The target was a dehydratase from Betaproteobacteria, and the sequence used may be a single domain of it. Its binding site brought together a loop near the N-terminus, a helix with the loop that follows it, and an arginine on a strand.

Target sequence: MTATTPEQSPHIKYWWEDLDIGQTRDLGTISPTREEIIAFASQFDPQPFHLSDEGGKASVFGALSASGWHTCAMAMRLMVTNFLHESSSLGSPGLESLKWTKPVYPGDVLRLQHTITEKRPMSKRPDVGLVRTVWEMFNQHGDKVLHMEGYGMFRLKSPPRSAAARVAAPEGG

The starting binder was a 115-residue nanobody (VHH): QLQLVESGGGLVQAGGSMRLSCAASRNIVDYYMGWHRQAPGKQRELVAKIMGTIPIYADSVKGRFTISRDNTKNTVYLQMNSLKVEDTAVYYCNALNKMEGEDYWGQGTQVTVSS

Numbering is sequential along each chain and follows no antibody scheme. All structures and all verdicts on binding came from computation, and none was measured.

At the start, the binder's Y32 in CDR1 and K49, M51, I54 and I56 in CDR2 covered the target helix at R77, V80, T81 and H85. CDR3 reached the target loops at H11, I12, S87 and L90. Each variant was built from the best design so far, called the reference, and compared with it.

Round 1 changed G to R at position 101 and D to H at position 103, both in CDR3. G101 had no steady contact, while D103 hydrogen-bonded to target H11. Under these mutations, predicted affinity moved downward. The variant could not be placed reliably on the target, so no contacts explained the drop.

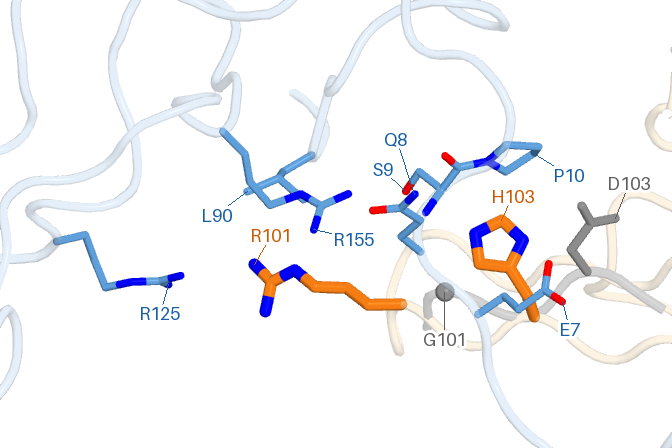
G to R at position 101 and D to H at position 103, with old side chains gray, new ones orange, and target residues including S9, P10 and R155 blue. In every panel, a dashed line is a polar contact in that particular model; only those that persist from model to model count as bonds in the text.

Round 2 changed I to H at position 56 and K to N at position 98. I56 rested on target T81, and K98 in CDR3 lay against target I12 and hydrogen-bonded to the backbone of S87. In this binder, the pair reduced predicted binding. No dependable pose emerged. The shorter asparagine may have lacked the lysine's reach, but neither mutation was tested alone.

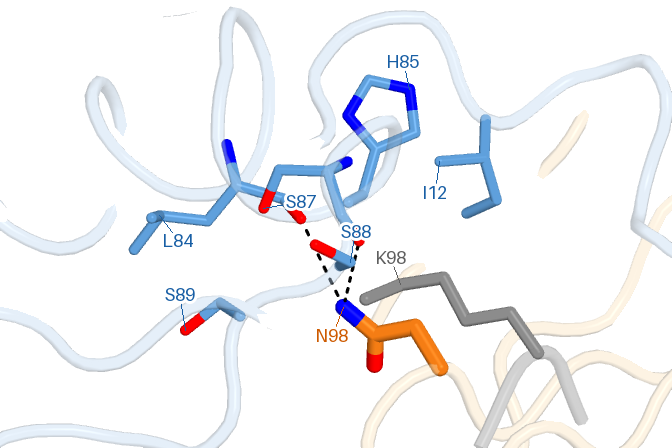
K to N at position 98, near target I12, L84, H85 and S87.

Round 3 changed K to I at position 49 and I to Q at position 54. K49 hydrogen-bonded to target H85, and I54 leaned on target R77. The computed classification was affinity-reducing, and the starting design remained the reference. The pose was uncertain, although an isoleucine side chain could not have kept the lysine's hydrogen bond.

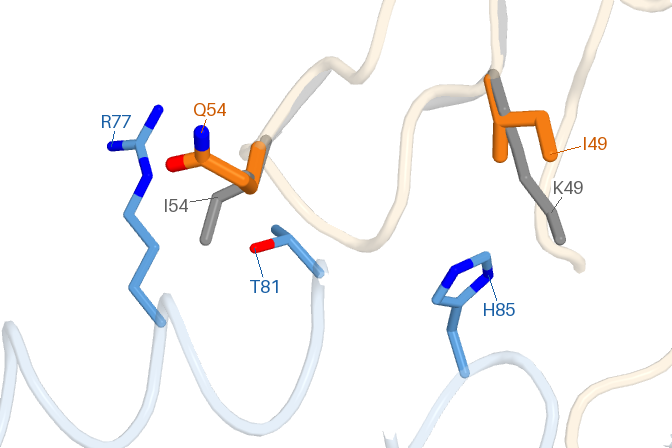
K to I at position 49 and I to Q at position 54, with the variant laid onto the earlier pose beside target R77, T81 and H85.

Round 4 changed G to M at position 101, where the glycine had no lasting partner on the target. This probably improved modelled binding, and the variant became the reference. The pose shifted, and M101 settled against target W15, S88 and R155. Binder K98 gained a hydrogen bond to the backbone of target S89, while binder M99 lost target L90. A long, flexible, nonpolar side chain plausibly covered surface that glycine had left open.

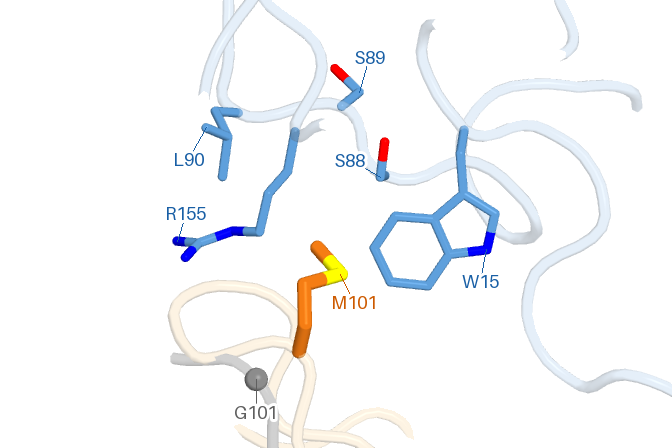
G to M at position 101, with the old binder laid onto the new pose near target W15, S88 and R155.

Round 5 changed L to Q at position 96 and M to I at position 101. L96 in CDR3 touched target H11 and I12, and M101 touched target W15, S88 and R155. Versus the reference, the variant was predicted to be the weaker binder. Q96 kept only H11 and I101 only R155. Hydrogen bonds from binder K98 to target S87 and from the binder's M99 backbone to target R155 also disappeared. A more polar residue at 96 and a shorter, branched one at 101 may each have given up useful packing.

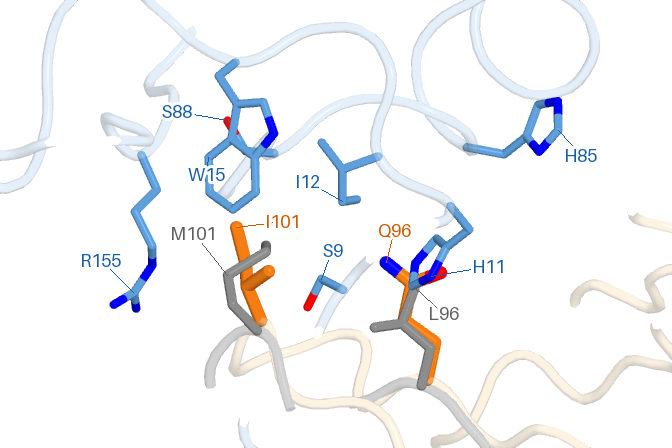
L to Q at position 96 and M to I at position 101, with target H11, I12, W15 and R155.

Round 6 changed I to Y at position 54 and I to V at position 56. On the target helix, I54 met R77, and I56 met T81 and H85. Under these mutations, predicted affinity fell sharply. With no trustworthy pose, this round alone could not assign the damage to either position.

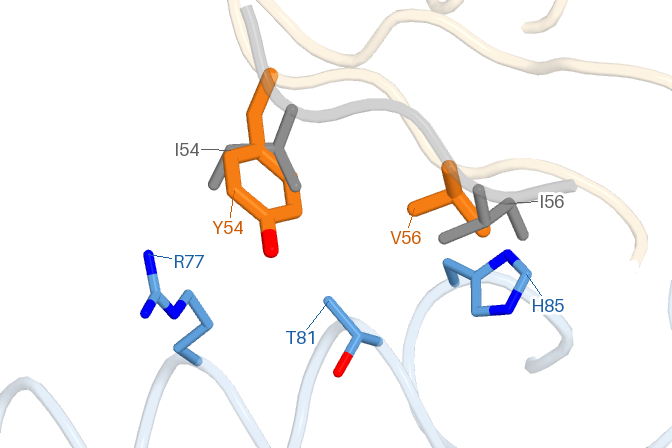
I to Y at position 54 and I to V at position 56, beside target R77, T81 and H85.

Round 7 changed only I to V at position 56, trimming the side chain that lay on target T81 and H85. In this binder, the mutation did not appreciably alter predicted binding, and the reference kept I56. Valine, also branched and nonpolar, preserved both contacts. That pointed to the bulky tyrosine at 54 as the likely problem in round 6.

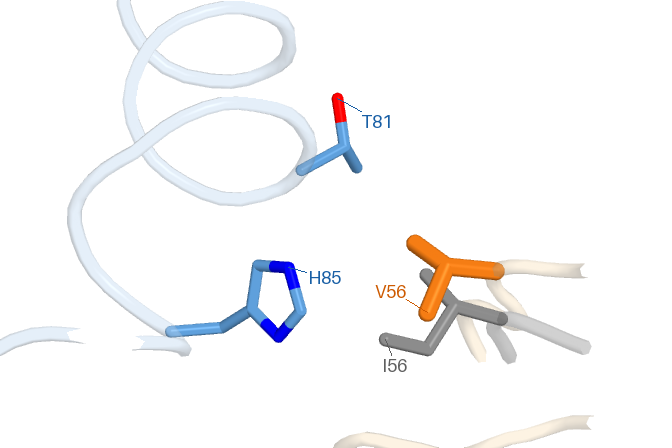
I to V at position 56, with target T81 and H85.

Round 8 changed D to E at position 103 and Y to H at position 104. In the reference, D103 only grazed target H11, and Y104 made no steady contact. The computed classification was affinity-enhancing, and both mutations were carried forward. E103 hydrogen-bonded to H11, perhaps helped in this pose by its extra length, while H104 stayed off the interface. Binder M99 regained target L90, and binder M101 lost target S88. This round did not separate the two mutations.

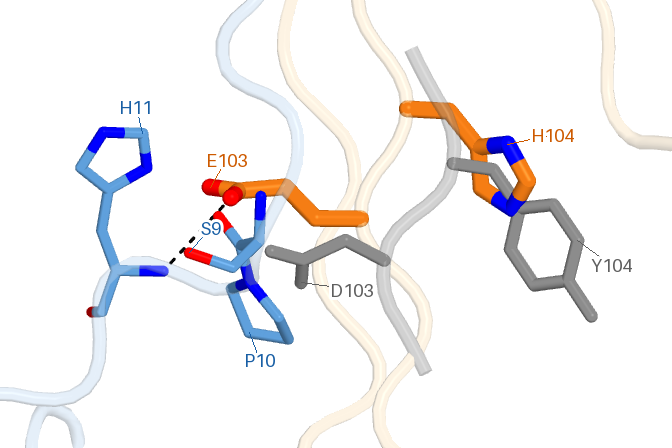
D to E at position 103 and Y to H at position 104, near target S9, P10 and H11.

Round 9 changed L to F at position 96, where the leucine no longer held any steady contact. This probably made no difference to modelled binding, and it was not kept. F96 reached target H11 and I12, binder M51 gained target V80, and binder K98 gained target I12 and S89. The added contacts did not explain the flat result.

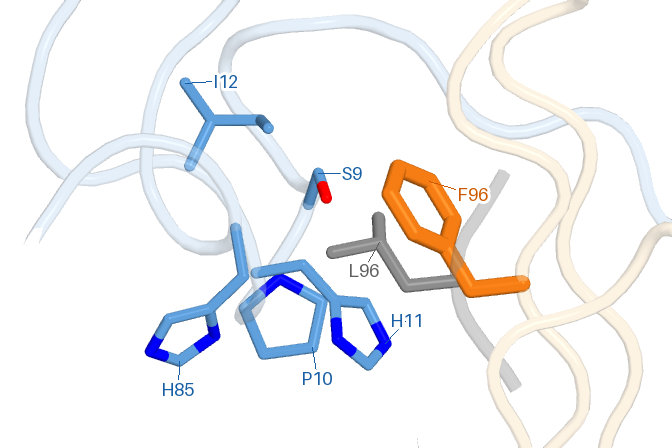
L to F at position 96, with target H11, I12 and H85.

Round 10 changed E to D at position 103, shortening the acid that hydrogen-bonded to target H11. Versus the reference, the variant was predicted to be a far weaker binder. The pose moved, D103 bonded to target S9 instead, and binder M99 came away from target L90. With leucine at 96, the longer acid seemed necessary to hold H11 in this design, which also suggested that H104 alone had not produced the gain in round 8.

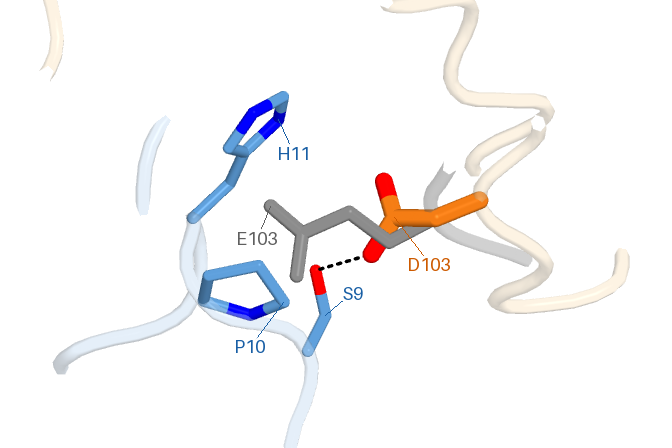
E to D at position 103, beside target S9, P10 and H11.

Round 11 changed I to F at position 54, the CDR2 residue resting on target R77. Under this mutation, predicted affinity moved downward. F54 touched both R77 and target T81, while binder M51 traded T81 for target V80. The ring may have crowded its neighbour on the helix, consistent with the suspicion about tyrosine here.

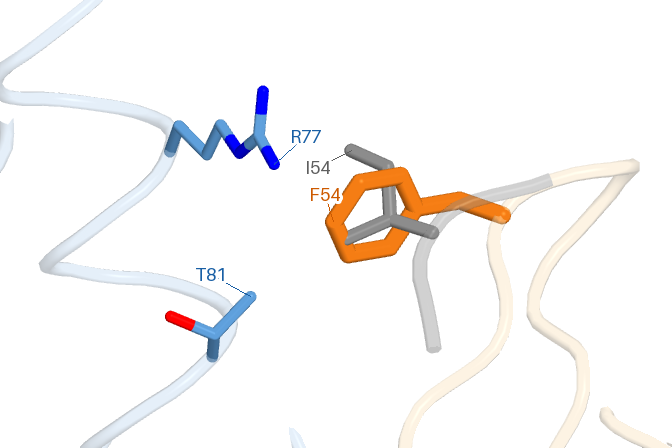
I to F at position 54, with target R77 and T81.

Round 12 combined L to F at position 96 with E to D at position 103. L96 had no steady contact, and E103 hydrogen-bonded to target H11. In this binder, the combination boosted predicted binding and became the reference. In a shifted pose, F96 lay against target H11 and I12, and D103 bonded to H11. Separately, these mutations had been neutral and strongly harmful, so the gain belonged to the pair. The ring may have seated CDR3 where the shorter acid could reach the histidine.

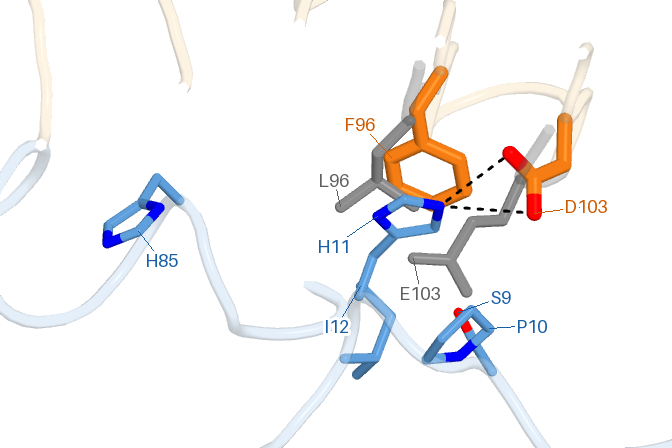
L to F at position 96 and E to D at position 103, near target S9, H11 and I12.

Round 13 changed M to Q at position 99 and M to G at position 101. M99 touched target L90 and bonded through its backbone to target R155, while M101 lay on target W15 and R155. The computed classification was affinity-reducing. Q99 kept the backbone bond but lost L90, and G101 had no steady contact, although binder N94 gained a hydrogen bond to target H11. Lost nonpolar packing was the likely cause, in line with round 4 for position 101. The share due to position 99 remained unknown.

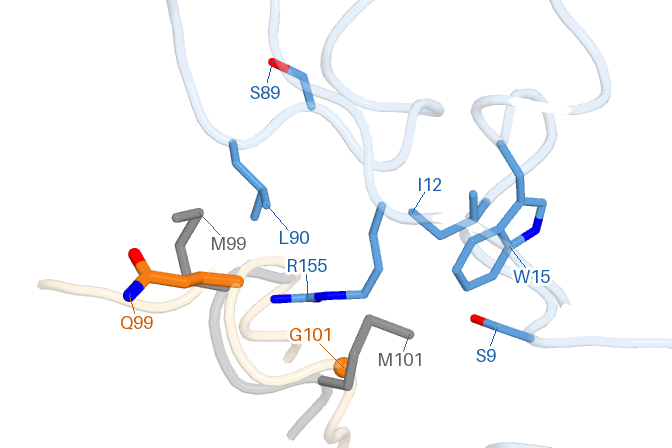
M to Q at position 99 and M to G at position 101, with target W15, L90 and R155.

Round 14 changed K to R at position 49 and I to L at position 56. K49 hydrogen-bonded to target H85, and I56 sat against target T81 and H85. The pair was predicted to impair binding severely. R49 kept the H85 bond and also touched and bonded to target H11, and L56 kept both contacts. Binder N94 gained a bond to H11, binder M101 gained target I12 and S88, and binder M99 lost target L90. That loss may have mattered, but the contacts did not readily explain so large a fall.

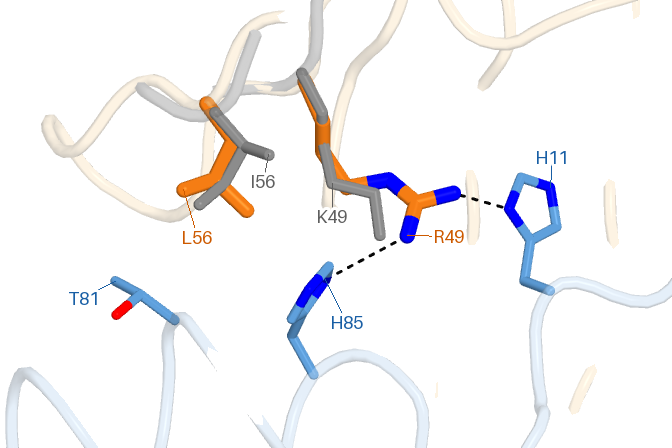
K to R at position 49 and I to L at position 56, beside target H11, T81 and H85.

Round 15 changed N to S at position 94 and D to L at position 103. N94 in CDR3 merely brushed target H11, while D103 hydrogen-bonded to it. Versus the reference, the variant was expected to be the weaker binder. S94 remained marginal, and L103 rested on target P10 and H11 without a hydrogen bond. Losing that polar interaction was the likelier cause, though it was not isolated.

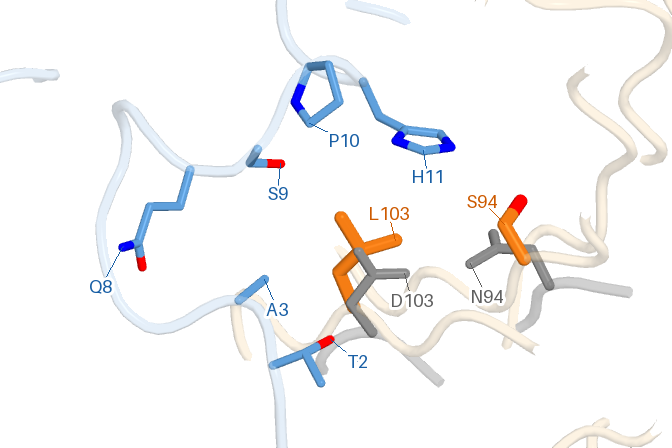
N to S at position 94 and D to L at position 103, near target T2, S9, P10 and H11.

Round 16 changed F to W at position 96 and E to L at position 100. F96 lay on target H11 and I12, and E100 in CDR3 had no steady contact. Under these mutations, predicted affinity moved upward, and both were kept. W96 held the same partners, and L100 made no steady contact. Binder K98 lost its bond to target S87, and binder M101 lost target W15. A broader ring or the removal of a charge could have helped, but the contacts did not settle the question.

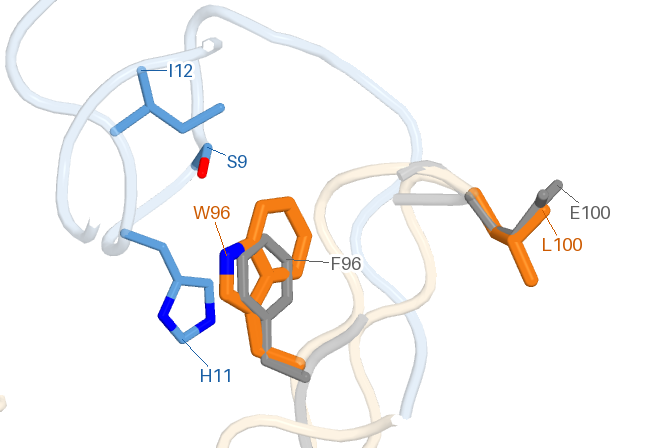
F to W at position 96 and E to L at position 100, with target S9, H11 and I12.

The round 16 variant was the best overall, with a confidently modelled interface and predicted binding far better than the start's. It differed from the start by L to W at position 96, E to L at position 100, G to M at position 101 and Y to H at position 104.

Final sequence: QLQLVESGGGLVQAGGSMRLSCAASRNIVDYYMGWHRQAPGKQRELVAKIMGTIPIYADSVKGRFTISRDNTKNTVYLQMNSLKVEDTAVYYCNAWNKMLMEDHWGQGTQVTVSS

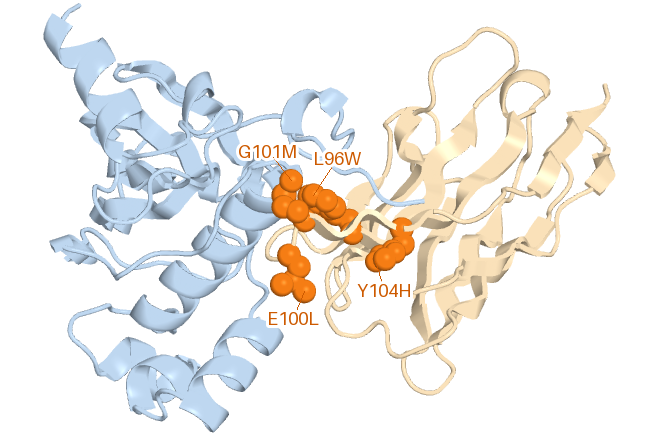
The whole final complex, with the target pale blue, the binder pale orange, and side chains that differ from the start as orange spheres.

Against the target helix, the predictions favored keeping binder K49 as a hydrogen-bond partner for target H85, isoleucine at 54 against target R77, and isoleucine or valine at 56. Binder Y32 and M51 also covered this helix but were never varied. Aromatic residues at 54 fared poorly, as did the seemingly conservative pairing of R49 with L56.

In CDR3, the predictions favored a large aromatic residue at 96 against target H11 and I12, together with an acid at 103 that could hydrogen-bond to H11. These positions were best chosen together, since glutamate suited L96 and aspartate suited F96. In the final model, D103 also formed a backbone-to-backbone bond with target T2, and binder K98 bonded to the backbone of target L84 and, through its own backbone, to target R155. Methionines at 99 and 101 supplied flexible nonpolar contact with target L90 and R155, with the clearest evidence at 101. Variants that shortened M101 or removed the acid at 103 were disfavored, and added contacts alone were no reliable sign of stronger predicted binding.